User: How does a small protein hold on to a helical surface where greasy leucines, methionines and an aromatic ring lie among charged side chains? The target is a Pseudomonas ATPase of the T2SS/T4P/T4SS family, possibly a single domain of it, and the binder is a 93-residue minibinder.

Target sequence: METSKMTSEALKVRAKNLRNAVESMFRVSVTHSQALELVAREENYPTWDAACASFKPSSTQDVTQIGAHEESNLSVHQVLAPSSSLGVLIVVWGVTGQGKTSTARAIVEDLIAQQDGDKPTDILHVGLKKFSYPERVSARYIPGAESILRSGQITETLVVVDELRDPYAAFEVVAMVLDGAKVIVTLHAKSPVDRLRALLKAQGMGELLLERLLENGQVMAITARR

Starting binder: DDENEVIVERSDDGVIVLTRGDRTLRFQLDRYHHHHHRRYRLRIEYRDGDDDPEVYVYDNVDLTDALLIMYRARRIFLQFIRGPPRFRVRDRD

Predicted complex (target, then binder):
Amino acid sequence: METSKMTSEALKVRAKNLRNAVESMFRVSVTHSQALELVAREENYPTWDAACASFKPSSTQDVTQIGAHEESNLSVHQVLAPSSSLGVLIVVWGVTGQGKTSTARAIVEDLIAQQDGDKPTDILHVGLKKFSYPERVSARYIPGAESILRSGQITETLVVVDELRDPYAAFEVVAMVLDGAKVIVTLHAKSPVDRLRALLKAQGMGELLLERLLENGQVMAITARR
Amino acid sequence: DDENEVIVERSDDGVIVLTRGDRTLRFQLDRYHHHHHRRYRLRIEYRDGDDDPEVYVYDNVDLTDALLIMYRARRIFLQFIRGPPRFRVRDRD
Repeated sequence: METSKMTSEALKVRAKNLRNAVESMFRVSVTHSQALELVAREENYPTWDAACASFKPSSTQDVTQIGAHEESNLSVHQVLAPSSSLGVLIVVWGVTGQGKTSTARAIVEDLIAQQDGDKPTDILHVGLKKFSYPERVSARYIPGAESILRSGQITETLVVVDELRDPYAAFEVVAMVLDGAKVIVTLHAKSPVDRLRALLKAQGMGELLLERLLENGQVMAITARR
Repeated sequence: DDENEVIVERSDDGVIVLTRGDRTLRFQLDRYHHHHHRRYRLRIEYRDGDDDPEVYVYDNVDLTDALLIMYRARRIFLQFIRGPPRFRVRDRD
């Protein structure tokens, strides 16, 4: 028996057909979003976002080390390994609709799946809550960068910033990475290094921190892909 | 009169000055070689109005430590601002 390949496009078509059928048969209004959530549940996912996350390949995407003397491709698991004391900034970059949030989510979920199940992963999520982390994650959500200073010690916490737009947030991110934190950001950019420099230029000393991270090989980039 | 405004000035010689009302925070970071290694001397100068400045010097440190000291001093300088600081860069030259 041939199993059909499930894709987000196939499920979107099913959602459109389901919406049309329900509205026609029962004369009720169904939004596109409601139809997507119904189709996701038919496939045993709790939400549409969860179904979308399952369609992406694991986050074994290569990261590109930026600004090192010699560029190398490293796996996400190598750079985020708990045994590493060195701070790391992973930049998931692209333009609108390129899947920055989905890519960042995939990286986190892949990392969680490979961890020892006895210890919960501690995550600080900065920005709007667009998805939920698995129950074994101890996640805190804060709306913006100004709250990072009040969140306490973060050296053993994975920080996820979706999306990095604010120069003050950019400064805090590079500072905490220099201080040993592991941070994933989504960044709307056609050139991640140029965009980071632009954000940090307004901060007076932020470029100095970024250049040090680049020299240390602490900045990795991933092109966002759907 | 903007309580959250911070003026940032950077000179060609690498001196950075943050100004917030009557208060200034000045960083001077000098590089030199000591026993074939790059070492740094960081001078931090805090001034409140016309008072004598408080001066802190950290010598014979590596760059990462100097930058972290600068970051921590900046954080203290900003700690009483309500809400996010608003930075404005002034070009000194």

Advisor: It has to cover nonpolar patches while giving nearby charges suitable partners. The structures and outcomes here are model predictions, and experiments might show otherwise. Each trial is compared with the incumbent, the best design so far. Residues discussed with numbers below 100 are the binder's, and the rest are the target's.

User: The first trial combines p.Ser11Thr, p.Leu63Ala and p.Arg74Lys. Ser11 has no steady contact, and Leu63 rests on target Arg212. Arg74 lies against Phe171 and Met205, salt-bridges Glu172 and hydrogen-bonds to Gln203. Is predicted binding increased, decreased or unchanged?

Advisor: Greatly decreased, with no reliable bound structure. Lysine keeps the charge but lacks arginine's flat, hydrogen-bonding guanidinium group. That may matter, though the three edits cannot be separated.

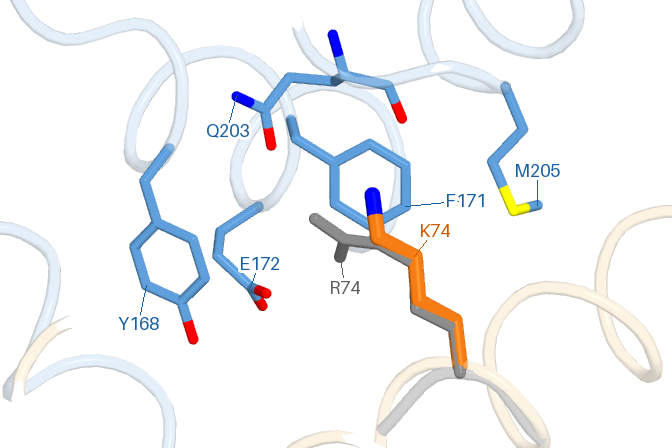
Binder edit p.Arg74Lys near target Phe171, Glu172, Gln203 and Met205, with the old side chain gray, the new one orange and target residues blue. Dashes in these pictures mark polar contacts in a single prediction; only those that persist from model to model count as bonds in the text.

User: Next come p.Ser11Asp, p.Tyr71Trp and p.Phe80Gly. Only Tyr71, on the binder's helix, has steady contacts, touching Phe171 and Ala175 and hydrogen-bonding to Glu172. How does modelled binding change?

Advisor: The edits boost predicted binding, and all three enter the incumbent. Trp71 keeps the hydrogen bond and also reaches Met176 and Asp179, while Asp11 and Gly80 stay off the target. Tryptophan is the plausible contributor, but this trial does not isolate it.

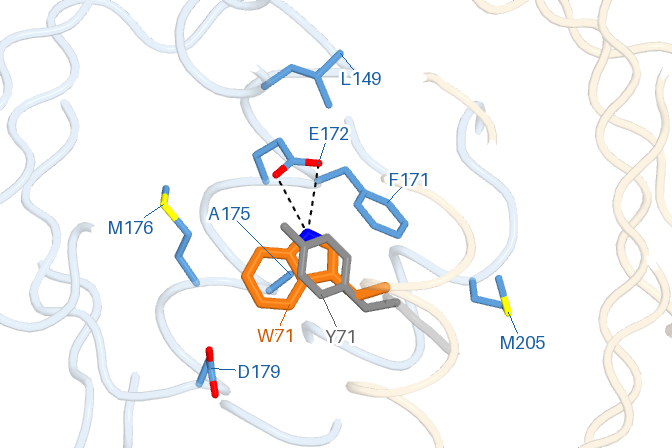
Binder edit p.Tyr71Trp among target Phe171, Glu172, Ala175, Met176 and Asp179.

User: Take p.Leu29Val, p.Leu68Trp and p.Pro84Tyr. Leu29 grazes target Leu208, Leu68 sits against Leu178 and Asp179, and Pro84 meets Glu146. Is this variant expected to be a poorer binder?

Advisor: Yes, it is predicted to be far poorer, and no convincing complex emerges. Tryptophan may be too bulky for the space beside Leu178, although either other edit could be responsible.

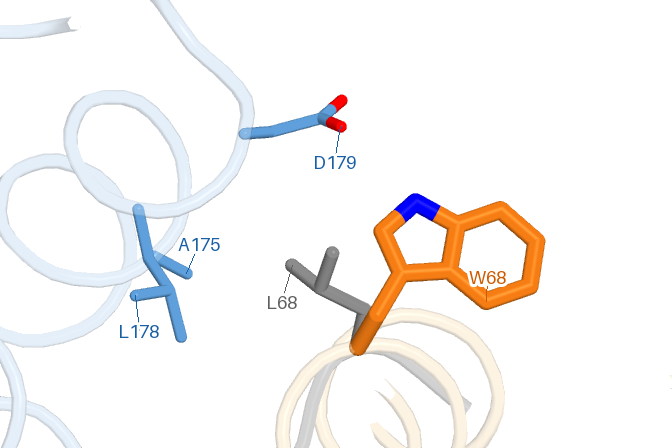
Binder edit p.Leu68Trp beside target Ala175, Leu178 and Asp179.

User: Trp71 spans target Phe171, Glu172, Ala175, Met176 and Asp179. Would p.Trp71Tyr alone be expected to raise or lower binding?

Advisor: It is predicted to lower it, so Trp71 stays. Tyrosine still hydrogen-bonds to Glu172 but misses Met176 and Asp179, and binder Arg75 loses its salt bridge to Glu172. The reversal supports a contribution from tryptophan, perhaps because tyrosine leaves that carboxylate less well partnered.

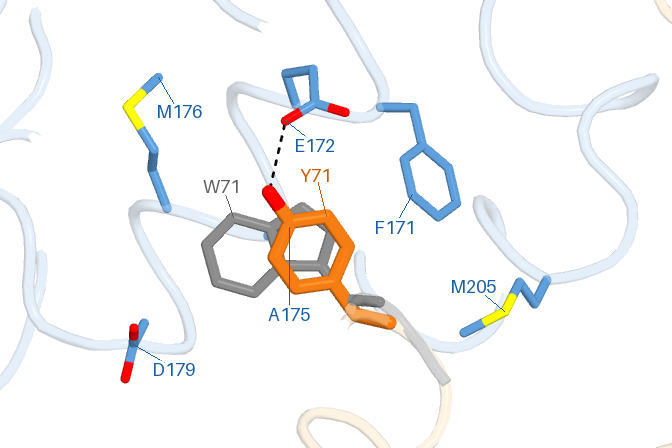
Binder edit p.Trp71Tyr facing target Phe171, Glu172, Ala175, Met176 and Asp179.

User: Consider p.Arg10Gln, p.Ile16Val and p.Gln79Leu. Arg10 brushes target Gly204, Ile16 covers Gly204 and Met205, and Gln79 has no lasting contact. Is the variant predicted to bind more tightly?

Advisor: Yes, it is, and it becomes the incumbent. Gln10 still brushes Gly204, Val16 keeps only Gly204, and Leu79 now meets Leu149. That new nonpolar pairing is a reasonable explanation, though the edits share the credit.

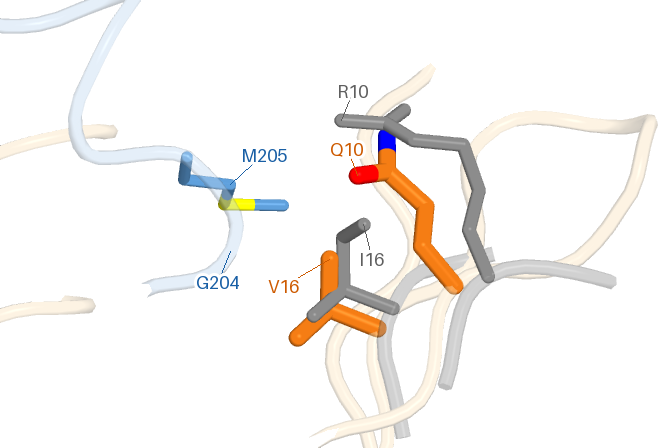
Binder edits p.Ile16Val and p.Arg10Gln by target Gly204 and Met205.

User: Now p.Leu63Asp, p.Leu68Gly and p.Phe87Tyr. Leu63 just reaches target Arg212, Leu68 contacts Leu178 and Asp179, and Phe87 lies on Tyr168 and Gln203. Is the set computed to be affinity-enhancing, affinity-reducing or affinity-neutral?

Advisor: Strongly affinity-reducing in the prediction, leaving the binder without a credible placement. Glycine removes the side chain covering Leu178 and tends to destabilize helices. Position 68 may need a medium-sized side chain, but both of its edits come with others.

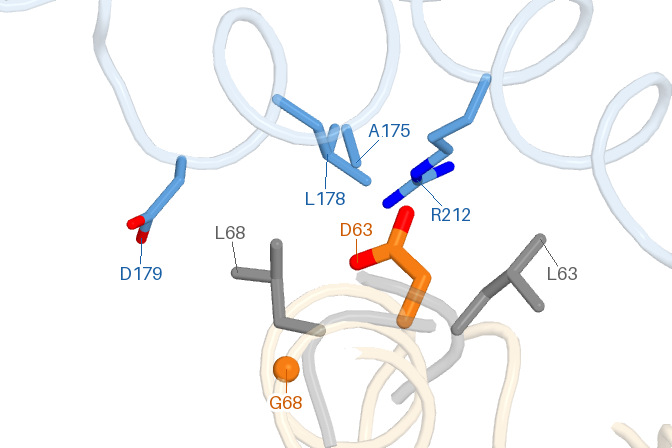
Binder edits p.Leu68Gly and p.Leu63Asp near target Leu178, Asp179 and Arg212.

User: The next trial has p.Leu29Phe, p.Leu79Gln and p.Pro84Met. Leu29 lightly touches target Met205 and Leu208, Leu79 leans on Leu149, and Pro84 on Glu146. Does predicted binding increase, decrease or hold?

Advisor: It decreases sharply, and the bound arrangement becomes uncertain. Earlier designs dock with Gln79, so that edit alone seems an incomplete explanation. Crowding by Phe29 is possible, but the contacts do not settle it.

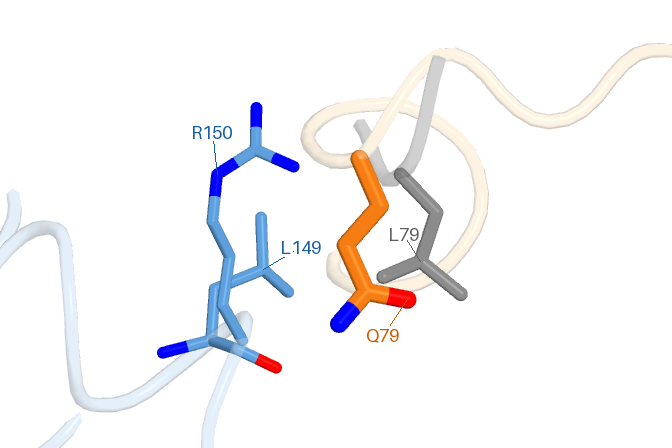
Binder edit p.Leu79Gln next to target Leu149 and Arg150.

User: Arg74 now lies against target Tyr168 and Phe171 and hydrogen-bonds to Gln203. What does p.Arg74Gln do to computed binding?

Advisor: It severely erodes predicted binding, and no dependable complex remains. Glutamine can hydrogen-bond but is shorter and neutral. The site probably needs arginine's reach and flat, charged end between the aromatic rings and Gln203.

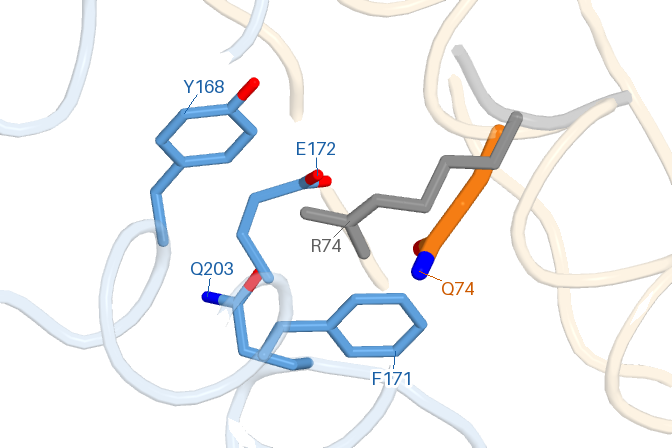
Binder edit p.Arg74Gln amid target Tyr168, Phe171, Glu172 and Gln203.

User: Try p.Trp71Tyr, p.Arg74Leu and p.Pro85Asp. Trp71 covers the target helix from Phe171 to Asp179, Arg74 touches Tyr168, Phe171 and Gln203, and Pro85 rests on Tyr168. Is this modelled as a poorer binder?

Advisor: Yes, a far poorer one by prediction, with no trustworthy docking. Tyr71 is already unfavorable alone, and leucine cannot supply Arg74's hydrogen bond. Those costs may add up, while Asp85's share is unknown.

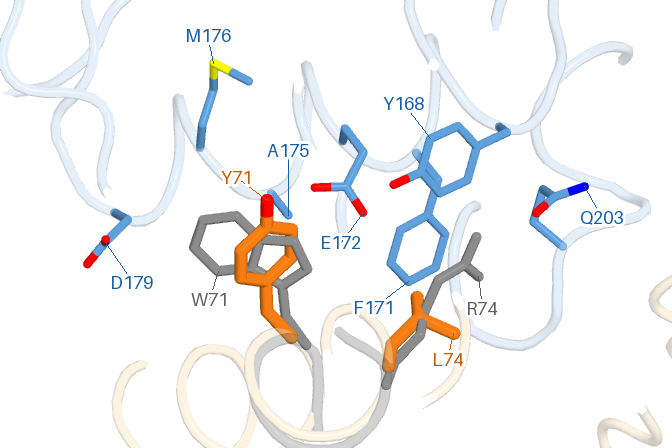
Binder edits p.Trp71Tyr and p.Arg74Leu opposite target Tyr168, Phe171, Glu172 and Gln203.

User: Thr64 touches target Leu178 and hydrogen-bonds to Arg212. Does p.Thr64Asp raise or lower predicted binding?

Advisor: Neither; predicted binding stays about the same, and Thr64 is kept. Aspartate forms a salt bridge with Arg212 but gives up Leu178. The charge pairing may simply offset the lost packing.

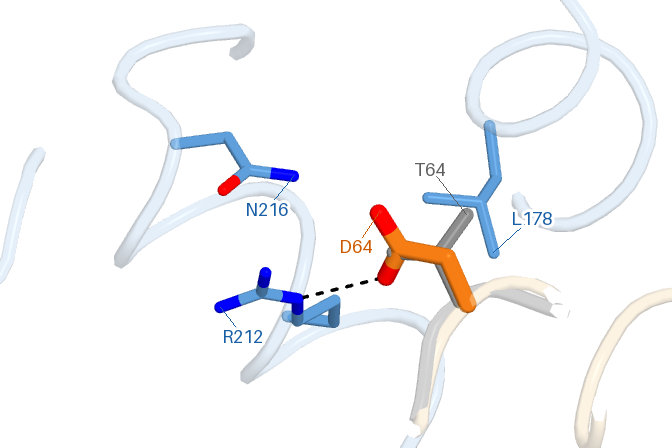
Binder edit p.Thr64Asp with target Leu178, Arg212 and Asn216.

User: Pro84, in a binder loop, rests against target Glu146. Is the p.Pro84Ile variant expected to bind more tightly?

Advisor: Yes, the model has it binding more tightly, and Ile84 joins the incumbent. Yet isoleucine makes no steady target contact. Binder Pro85 and Phe87 also leave Tyr168, and Phe27 leaves Met205. The contacts do not explain the gain; removing proline's backbone constraint might let the loop settle differently.

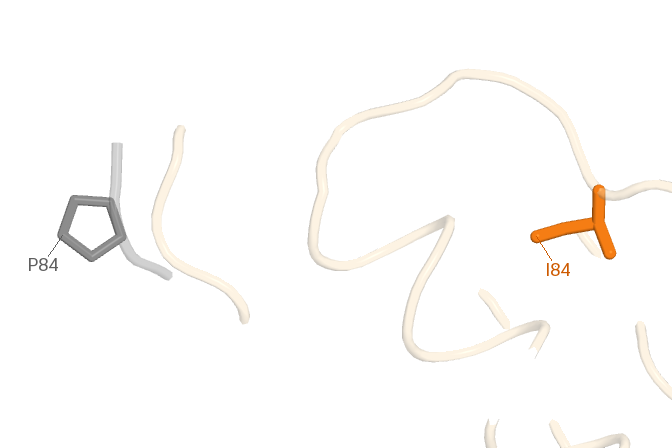
Binder edit p.Pro84Ile, with no target residue near enough to be drawn.

User: Leu79 now lies against both Leu149 and Arg150 of the target. How would you categorise p.Leu79Asp?

Advisor: As heavily affinity-reducing in the model, which finds no secure binding position. Although Arg150 offers an opposite charge, a carboxylate beside Leu149 probably pays too much for shedding water. Aspartate is also a poor helix former.

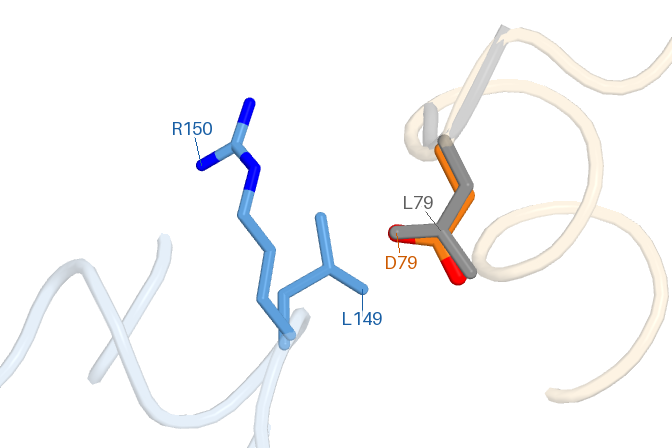
Binder edit p.Leu79Asp alongside target Leu149 and Arg150.

User: Arg75 packs against target Leu149, hydrogen-bonds to its backbone and salt-bridges Glu172. With p.Arg75Lys, is predicted binding increased, decreased or unchanged?

Advisor: Essentially unchanged, so Arg75 remains. Lysine keeps the packing and the salt bridge but loses the backbone hydrogen bond. A long, positive side chain appears sufficient here.

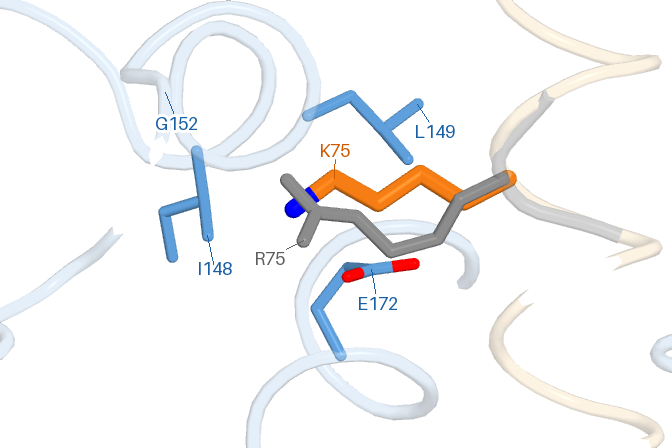
Binder edit p.Arg75Lys near target Ile148, Leu149, Gly152 and Glu172.

User: Trp71 still hydrogen-bonds to target Glu172 and touches Phe171, Ala175, Met176 and Asp179. How does p.Trp71His change modelled binding?

Advisor: It leaves predicted binding about as is, and the incumbent stands. Histidine keeps Phe171, Ala175 and the Glu172 hydrogen bond. Binder Arg74 takes over from Arg75 in salt-bridging Glu172, and Phe27 regains Met205.

Like tyrosine, histidine misses Met176 and Asp179, so coverage alone cannot explain the preferences here. The ring NH it shares with tryptophan may suit Glu172, or the neighboring contacts may compensate.

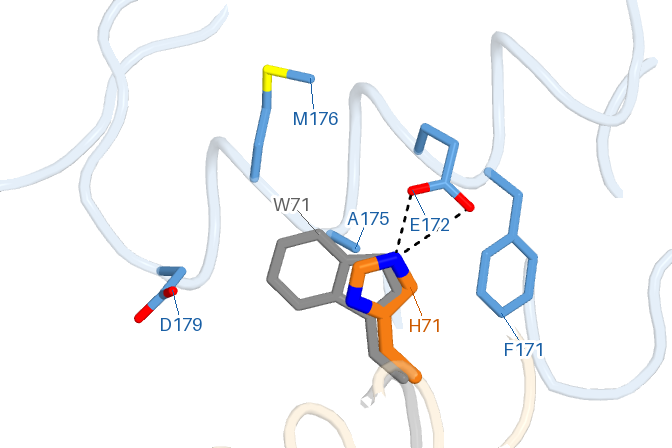
Binder edit p.Trp71His against target Phe171, Glu172, Ala175, Met176 and Asp179.

User: Arg74 currently rests on target Phe171 and hydrogen-bonds to Gln203. Is the p.Arg74Asn variant predicted to be a poorer binder?

Advisor: Yes, it is expected to be much poorer, with no well-defined complex. Asparagine is neutral and shorter even than glutamine, so it probably cannot bridge those two residues.

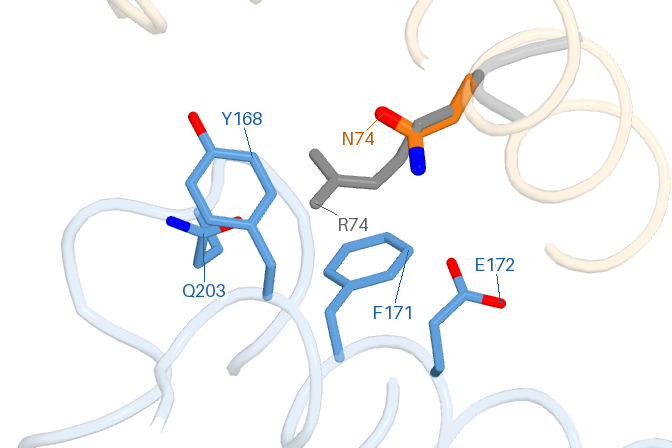
Binder edit p.Arg74Asn by target Tyr168, Phe171, Glu172 and Gln203.

User: Leu79 contacts target Leu149 and Arg150. Would p.Leu79Val be expected to raise or lower binding?

Advisor: Neither; computed binding is about the same, and Leu79 stays. Valine keeps Leu149 but loses Arg150, which now has the like charge of binder Arg20 nearby. Nonpolar cover for Leu149 seems to be the useful part.

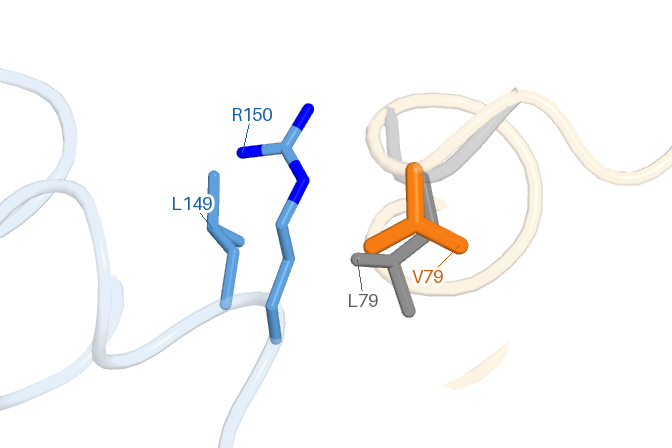
Binder edit p.Leu79Val facing target Leu149 and Arg150.

User: Which design is best overall, and what does this target want from a binder?

Advisor: The best carries p.Arg10Gln, p.Ser11Asp, p.Ile16Val, p.Tyr71Trp, p.Gln79Leu, p.Phe80Gly and p.Pro84Ile. It is predicted to bind far better than the start, with a confidently modelled interface.

Final binder: DDENEVIVEQDDDGVVVLTRGDRTLRFQLDRYHHHHHRRYRLRIEYRDGDDDPEVYVYDNVDLTDALLIMWRARRIFLLGIRGIPRFRVRDRD

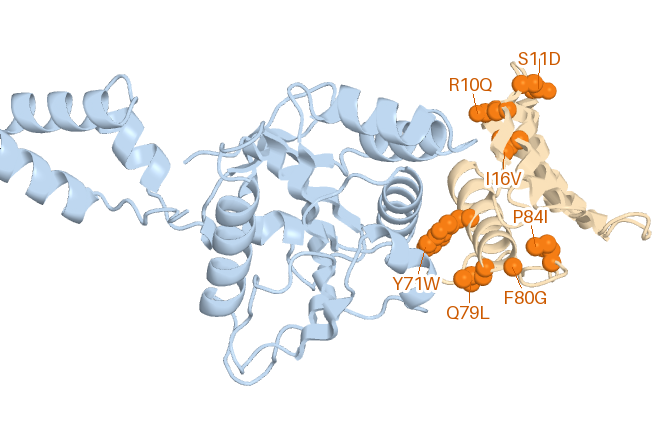
The whole final complex, with the target pale blue, the binder pale orange and side chains that differ from the start as orange spheres.

The predictions favor one binder helix carrying most of the interface. At its center, they favor tryptophan or histidine at 71, touching target Phe171 and Ala175 and hydrogen-bonding to Glu172. Position 74 prefers arginine, linking Phe171 and Gln203. Position 75 accepts arginine or lysine to pair with Glu172, and 79 accepts leucine or valine against Leu149. Threonine or aspartate at 64 can partner Arg212.

Binder Leu67, Leu68, Met70 and Leu78 add nonpolar packing, while strand residues Val8, Gln10, Val16 and Leu29 meet the target loop from Gln203 to Met205, though none of these is tested alone. Isoleucine is favored over proline at 84 without a steady contact.

The predictions argue against replacing Arg74, placing aspartate at 79 or returning to tyrosine at 71. More tentatively, they disfavor making Leu68 much larger or smaller.